Researcher: Which surface of this MoaD/ThiS family protein does the nanobody cover? Both chains are numbered sequentially, without antibody numbering.

Target: MATQIVMDHSGDMRHHFDPTDAHASAEARRRFETLIAAGFTAAVRMRPGDVRRLTAFDPHADETVFFPRLVGG

Starting nanobody: QVQLVESGGGLVQAGGSLRLSCAASGSTSSIFITGWYRQAPGKERELVAAIEFVFGSIYYADSVKGRFTISRDNAKNTVYLQMNSLKPEDTAVYYCAAMTTTTFRFYWGQGTQVTVSS

Modeller: It covers a sheet face containing the target's Ile5, Met7, Val51, Val65 and Phe67, the neighbouring loops and the tail around Leu70. The structures are predictions, and every effect on binding is likewise a model's judgement of the interface, with nothing measured.

Researcher: The first round changes the binder's phenylalanine 32 to leucine in CDR1 and phenylalanine 104 to tyrosine in CDR3. Phe32 contacts the target's Val65, while Phe104 lies against its Ile5, Val44, Arg45, Val51, Glu63 and Val65. What happens?

Modeller: Predicted affinity falls, and the variant has no reliable placement. A hydroxyl may suit that largely hydrophobic pocket poorly, but either mutation could be responsible.

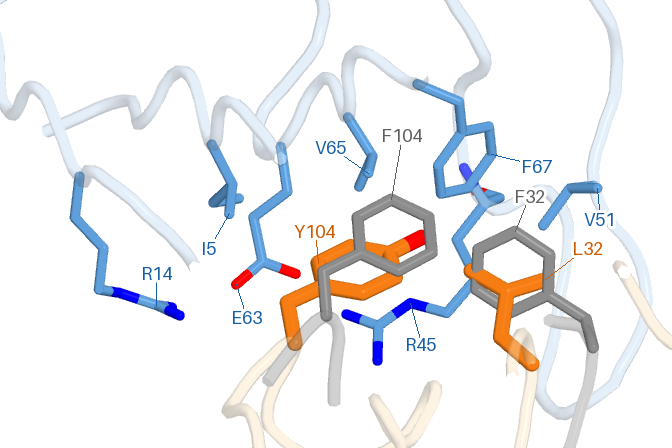
Phenylalanine 32 to leucine and phenylalanine 104 to tyrosine near the target's Val51 and Val65, with old side chains gray, new ones orange and target residues blue. Throughout, dashed lines are the polar contacts of just the one model drawn; the text follows the consensus of the predictions, so the two can differ.

Researcher: What about isoleucine 33 to valine, phenylalanine 55 to asparagine in CDR2, and arginine 105 to threonine? These binder residues meet the target's Met7 and Phe67, Arg52 and Arg53, and Arg14, respectively.

Modeller: The predicted effect is negative, and the binding position is uncertain. Removing a positive charge beside the target's Arg14 might relieve repulsion, but perhaps lost hydrophobic packing outweighs that.

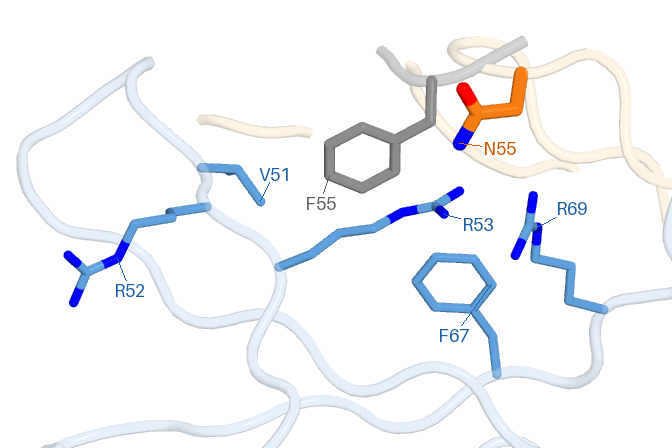
Phenylalanine 55 to asparagine beside the target's Arg52 and Arg53.

Researcher: And phenylalanine 106 to glycine alone? This CDR3 ring covers the target's Met7, Gly11 and Asp12.

Modeller: Predicted affinity falls sharply, with no dependable pose. Glycine probably leaves that patch uncovered and loosens the loop.

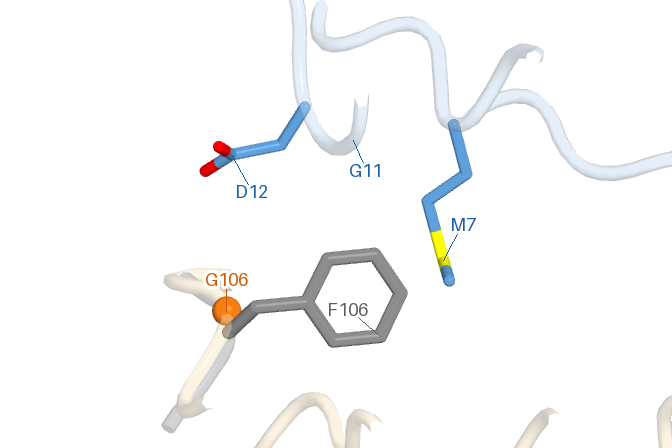
Phenylalanine 106 to glycine by the target's Met7, Gly11 and Asp12.

Researcher: Next come phenylalanine 55 to serine, glycine 56 to threonine and phenylalanine 104 to leucine. The binder's Phe55 rests on two target arginines, Gly56 grazes the target's Gly72 and Gly73, and Phe104 occupies the pocket.

Modeller: The variant is less likely to bind, by the model, which cannot place it securely. Leucine may underfill the pocket, or threonine may strain a turn that suits glycine.

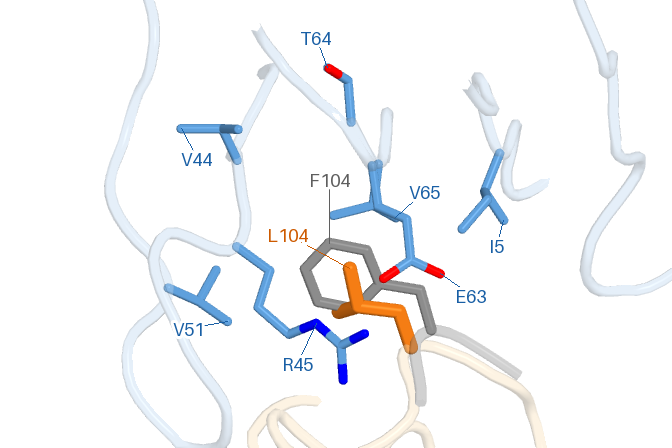
Phenylalanine 104 to leucine among the target's Ile5, Val44, Val51 and Val65.

Researcher: What does phenylalanine 55 to serine do alone, taking the ring off the target's Arg52 and Arg53?

Modeller: Predicted affinity holds about level, and the parent sequence stays. Serine hydrogen-bonds to the target's Arg53, perhaps compensating for the ring. The previous loss therefore probably involves the other mutations.

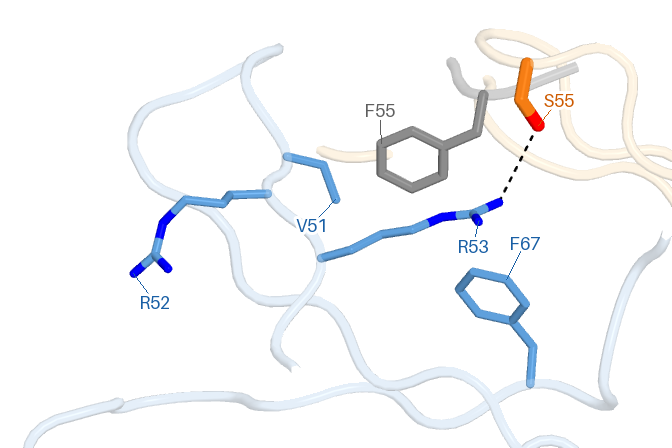
Phenylalanine 55 to serine beside the target's Arg52 and Arg53.

Researcher: Consider isoleucine 33 to glutamate, threonine 101 to tyrosine and arginine 105 to glutamine. The old side chains touch the target's Met7 and Phe67, Gly49 and Val51, and Arg14, respectively.

Modeller: The modelled interface deteriorates badly, leaving no trustworthy arrangement. Burying a charge against methionine and phenylalanine is a plausible cost, though tyrosine could also crowd the site.

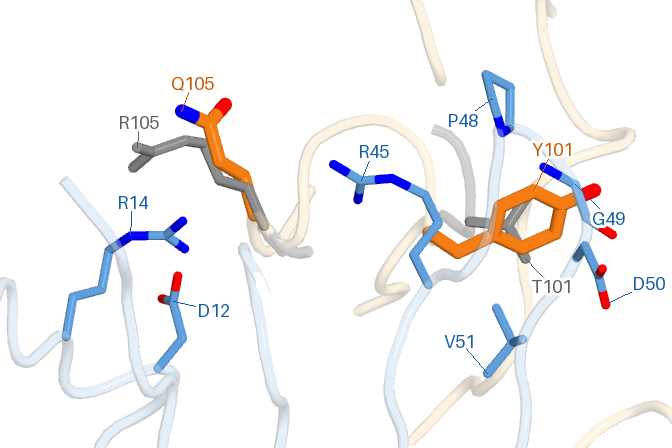
Threonine 101 to tyrosine and arginine 105 to glutamine, overlaid on the parent's pose near the target's Gly49, Val51 and Arg14.

Researcher: Suppose phenylalanine 104 to leucine, in the pocket, joins arginine 105 to serine, beside the target's Arg14?

Modeller: Predicted affinity falls, and the docking is unresolved. Both variants with binder Leu104 so far lose ground, which suggests the ring matters without isolating it.

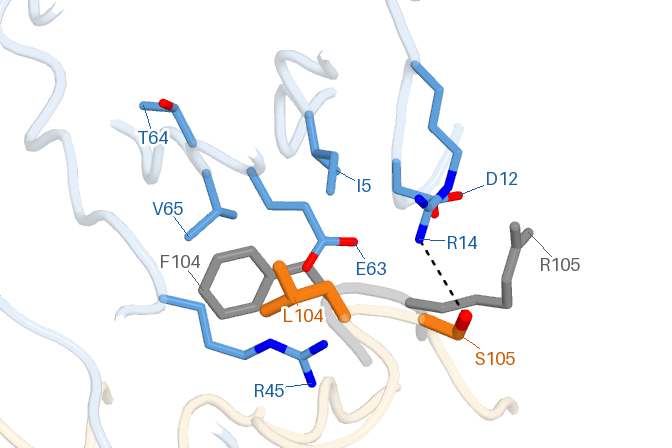
Phenylalanine 104 to leucine and arginine 105 to serine near the target's Ile5, Arg14 and Val65.

Researcher: How about threonine 101 to leucine with phenylalanine 106 to tyrosine? The threonine meets the target's Gly49 and Val51, and the ring its Met7, Gly11 and Asp12.

Modeller: The predicted effect is negative. Both side chains grow, so crowding is possible, but there is no credible pose to check.

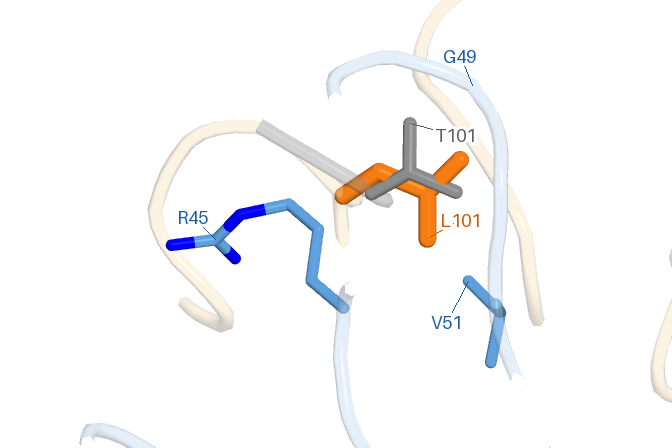
Threonine 101 to leucine near the target's Arg45, Gly49 and Val51.

Researcher: Another round combines serine 57 to glycine, threonine 102 to tyrosine and arginine 105 to glutamine. In the parent sequence these contact the target's Leu70, Arg45 (faintly) and Arg14, respectively.

Modeller: The modelled interface is essentially as good as before, and nothing is carried forward. The binder's Tyr102 reaches the target's Pro48 and Gly49, while binder Gly57 and Gln105 only brush the target. Gains and losses may cancel, and the binder's Arg105 appears dispensable here.

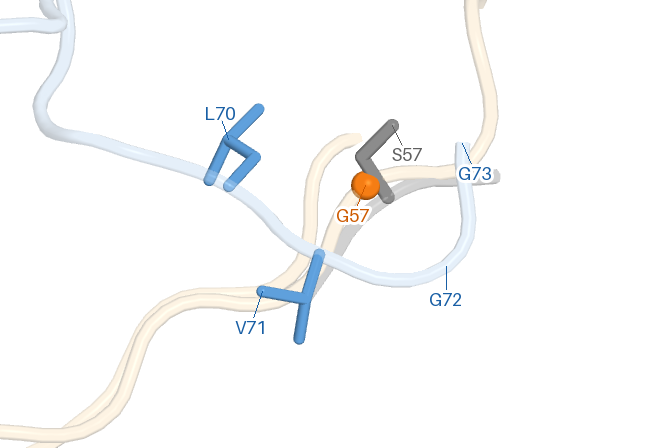
Serine 57 to glycine along the target's tail, Leu70 to Gly73.

Researcher: What follows from glycine 56 to alanine, tyrosine 59 to leucine and phenylalanine 104 to tyrosine? The glycine skims the target's tail, the tyrosine lies on its Pro68 and Leu70, and the phenylalanine sits in the pocket.

Modeller: This variant is much less likely to bind, by the model, and finds no settled position. Disturbing both the pocket and the tail contacts could explain that, though the shares are unknown.

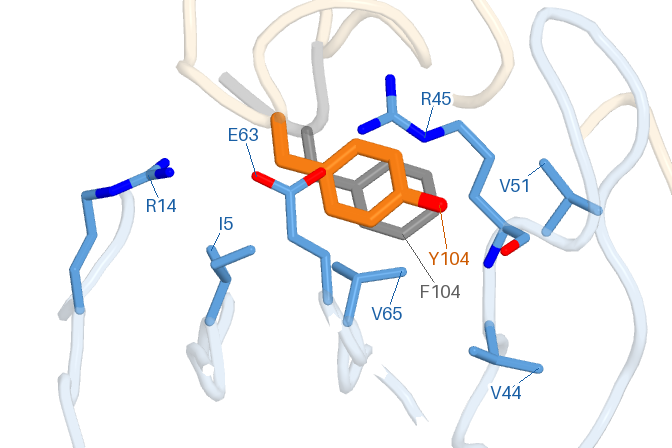
Phenylalanine 104 to tyrosine among the target's Ile5, Val44, Val51 and Val65.

Researcher: Now take phenylalanine 32 to isoleucine and glutamate 52 to leucine. The binder's Phe32 touches the target's Val65, and its Glu52 lies on the target's Phe67 and Leu70.

Modeller: Predicted affinity rises greatly, and this becomes the parent sequence. The binder's Ile32 contacts the target's Asp50, Val51 and Phe67. Leucine keeps glutamate's partners, probably sparing the cost of burying a charge against hydrophobic groups. The binder's Thr103 also gains a backbone hydrogen bond to the target's Arg14. Neither mutation can take sole credit.

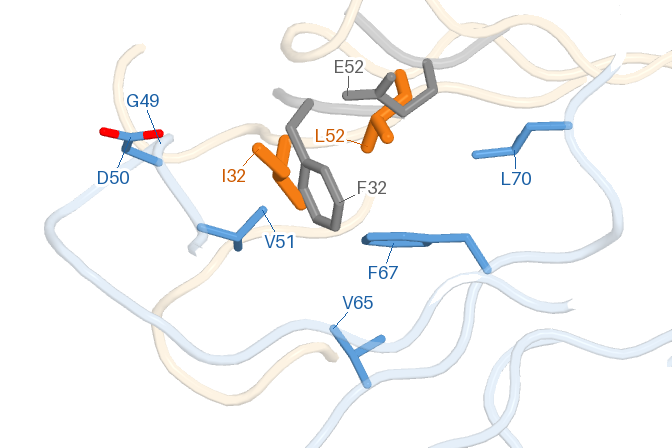
Phenylalanine 32 to isoleucine and glutamate 52 to leucine around the target's Val51, Phe67 and Leu70.

Researcher: And isoleucine 58 to aspartate? This CDR2 residue pairs its backbone with that of the target's Val71.

Modeller: The predicted effect is neutral, so the mutation is not kept. The hydrogen bond survives, presumably because it needs only backbone atoms.

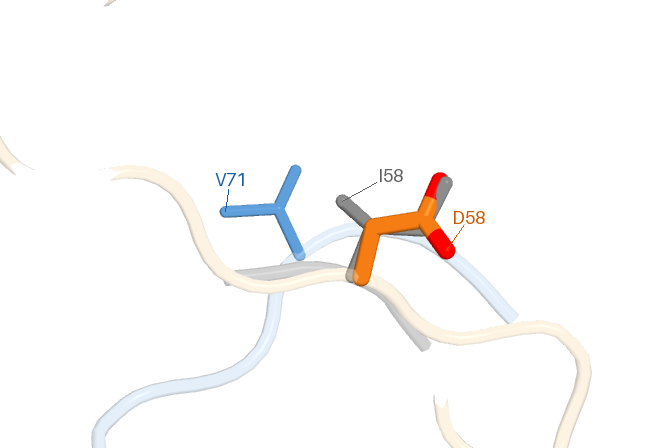
Isoleucine 58 to aspartate beside the target's Val71.

Researcher: What about valine 54 to isoleucine with isoleucine 58 to leucine? The valine, also in CDR2, lightly touches the target's Gly49, Asp50 and Val51, and the isoleucine bonds to its Val71.

Modeller: The modelled interface deteriorates markedly. The binder's Ile54 meets the target's Val51, and its Leu58 keeps the bond and adds the target's Gly73. However, binder Ile32 loses all three partners, so the local gains may come at CDR1's expense.

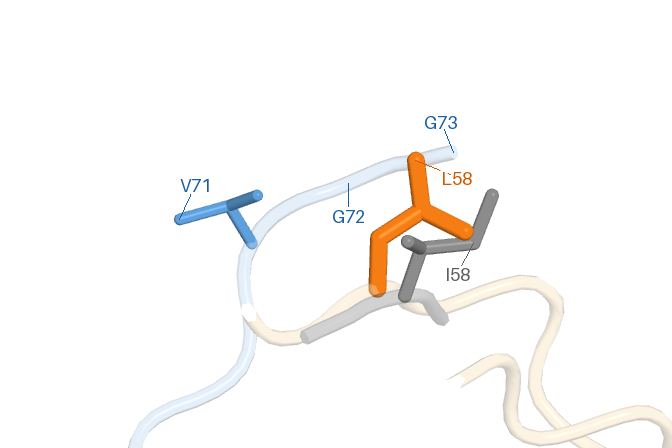
Isoleucine 58 to leucine near the target's Val71, Gly72 and Gly73.

Researcher: Then there are isoleucine 32 to leucine, threonine 102 to isoleucine and arginine 105 to asparagine. The binder's Ile32 contacts the target's Asp50, Val51 and Phe67, Thr102 makes a backbone hydrogen bond to the target's Arg45, and Arg105 neighbours the target's Arg14.

Modeller: Predicted affinity falls steeply. Leucine loses the target's Asp50 and the new isoleucine loses the bond to its Arg45, while asparagine hydrogen-bonds to its Arg14. The losses apparently outweigh that gain.

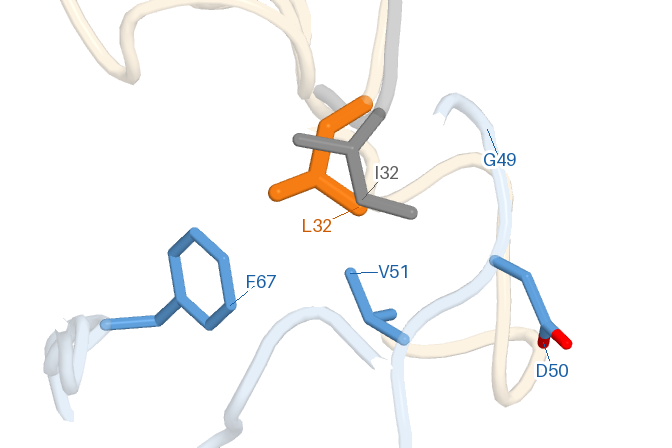
Isoleucine 32 to leucine near the target's Asp50, Val51 and Phe67.

Researcher: How does phenylalanine 106 to methionine fare over the target's Met7, Gly11 and Asp12?

Modeller: The modelled interface improves, giving a new parent sequence. Methionine keeps the same partners, and its flexible chain may fit them better. The binder's Arg105 no longer crowds the like charge of the target's Arg14, which could help, although two framework hydrogen bonds disappear.

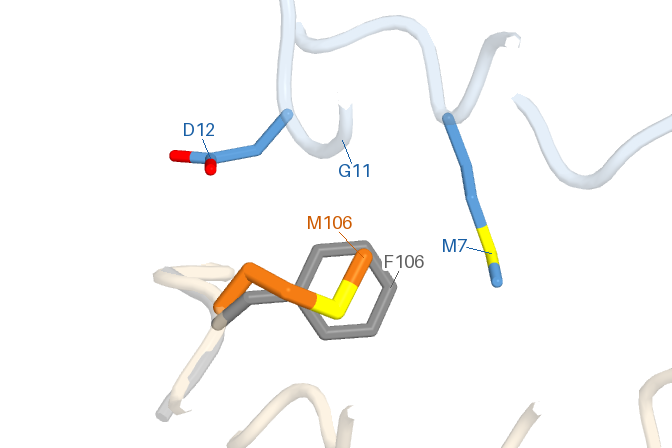
Phenylalanine 106 to methionine against the target's Met7, Gly11 and Asp12.

Researcher: Take isoleucine 32 to phenylalanine with methionine 106 to leucine. The isoleucine sits on the target's Asp50, Val51 and Phe67, and the methionine on its Met7, Gly11 and Asp12.

Modeller: The predicted effect is strongly negative. The ring misses the target's Asp50, and leucine misses its Met7. Side-chain shape seems to matter beyond hydrophobicity, at one or both positions.

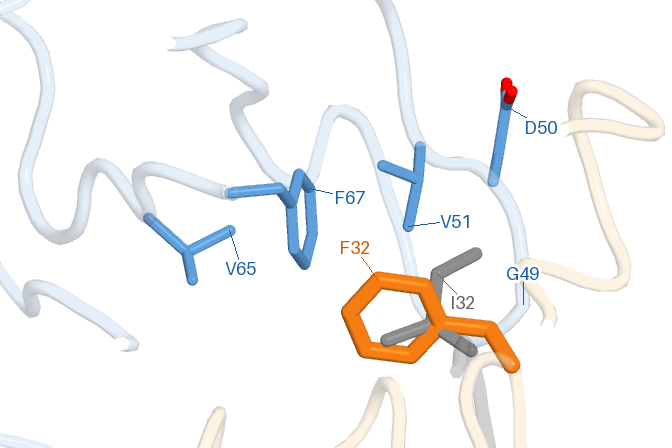
Isoleucine 32 to phenylalanine near the target's Asp50, Val51 and Phe67.

Researcher: What if isoleucine 32 to phenylalanine, on that same patch, accompanies phenylalanine 104 to leucine, in the pocket by the target's Ile5 and Val65?

Modeller: The binder becomes far less likely to bind, by the model, and its placement is doubtful. Two well-packed positions change together, so either or both may be responsible.

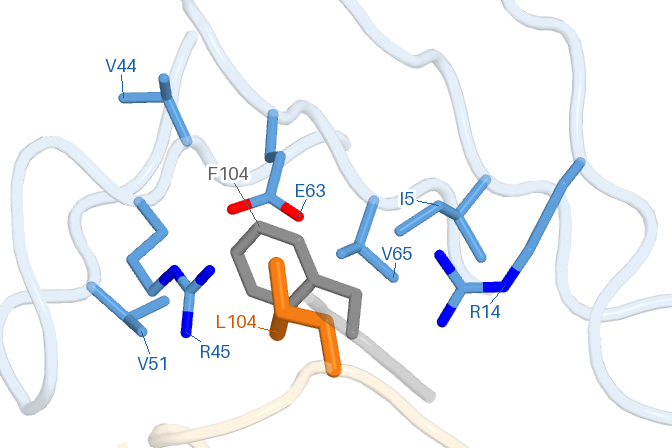
Phenylalanine 104 to leucine among the target's Ile5, Val51 and Val65.

Researcher: And valine 54 to isoleucine, phenylalanine 55 to leucine and isoleucine 58 to threonine? The valine skirts the target's Gly49 to Val51, the ring touches its Val51 and Arg53, and the isoleucine bonds to its Val71.

Modeller: Predicted affinity rises, and all three are kept. The binder's Ile54 packs against the target's Asp50, its Leu55 just reaches the target's Gly73, and its Thr58 retains the backbone bond. Binder Ile32 keeps its partners this time, so the effect of Ile54 seems to depend on context. The contacts alone do not explain the gain.

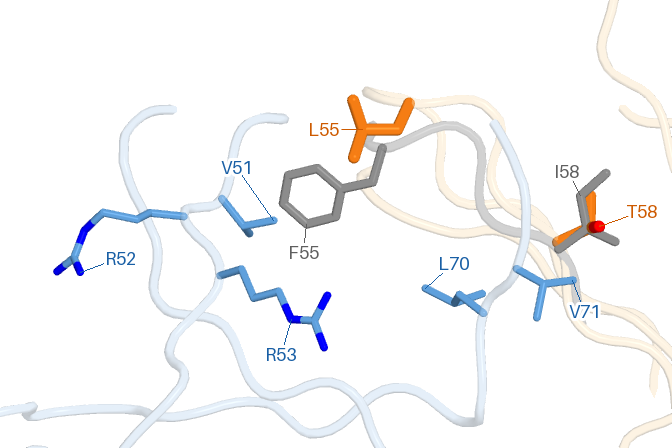
Isoleucine 58 to threonine and phenylalanine 55 to leucine, with the target's Val51, Arg53 and Val71.

Researcher: Which design is best overall?

Modeller: This one, with a confidently modelled interface and much higher predicted affinity than the start. It carries the new Ile32, Leu52, Ile54, Leu55, Thr58 and Met106.

Final nanobody: QVQLVESGGGLVQAGGSLRLSCAASGSTSSIIITGWYRQAPGKERELVAAILFILGSTYYADSVKGRFTISRDNAKNTVYLQMNSLKPEDTAVYYCAAMTTTTFRMYWGQGTQVTVSS

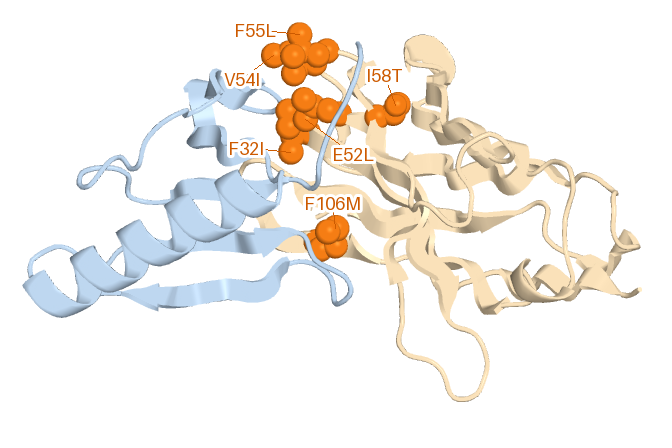
The final complex, with the target pale blue, the binder pale orange and side chains differing from the start as orange spheres.

Researcher: So what does this target want from a binder?

Modeller: The predictions favor well-fitted hydrophobic side chains: binder Ile32, Ile33 and Leu52 around the target's Phe67, Met106 over its Met7, and Phe104 in the pocket by its Ile5, Val51 and Val65. Of these, only position 106 is varied alone. Backbone hydrogen bonds secure the edges, from binder position 58 to the target's Val71 and from CDR3 to its Arg14 and Arg45. Binder positions 55, 58 and 105 can accept polar residues.

The predictions argue against glycine at binder position 106 and, less directly, against charges on the hydrophobic face, replacing the binder's Phe104, or shifting its Ile32 off the target.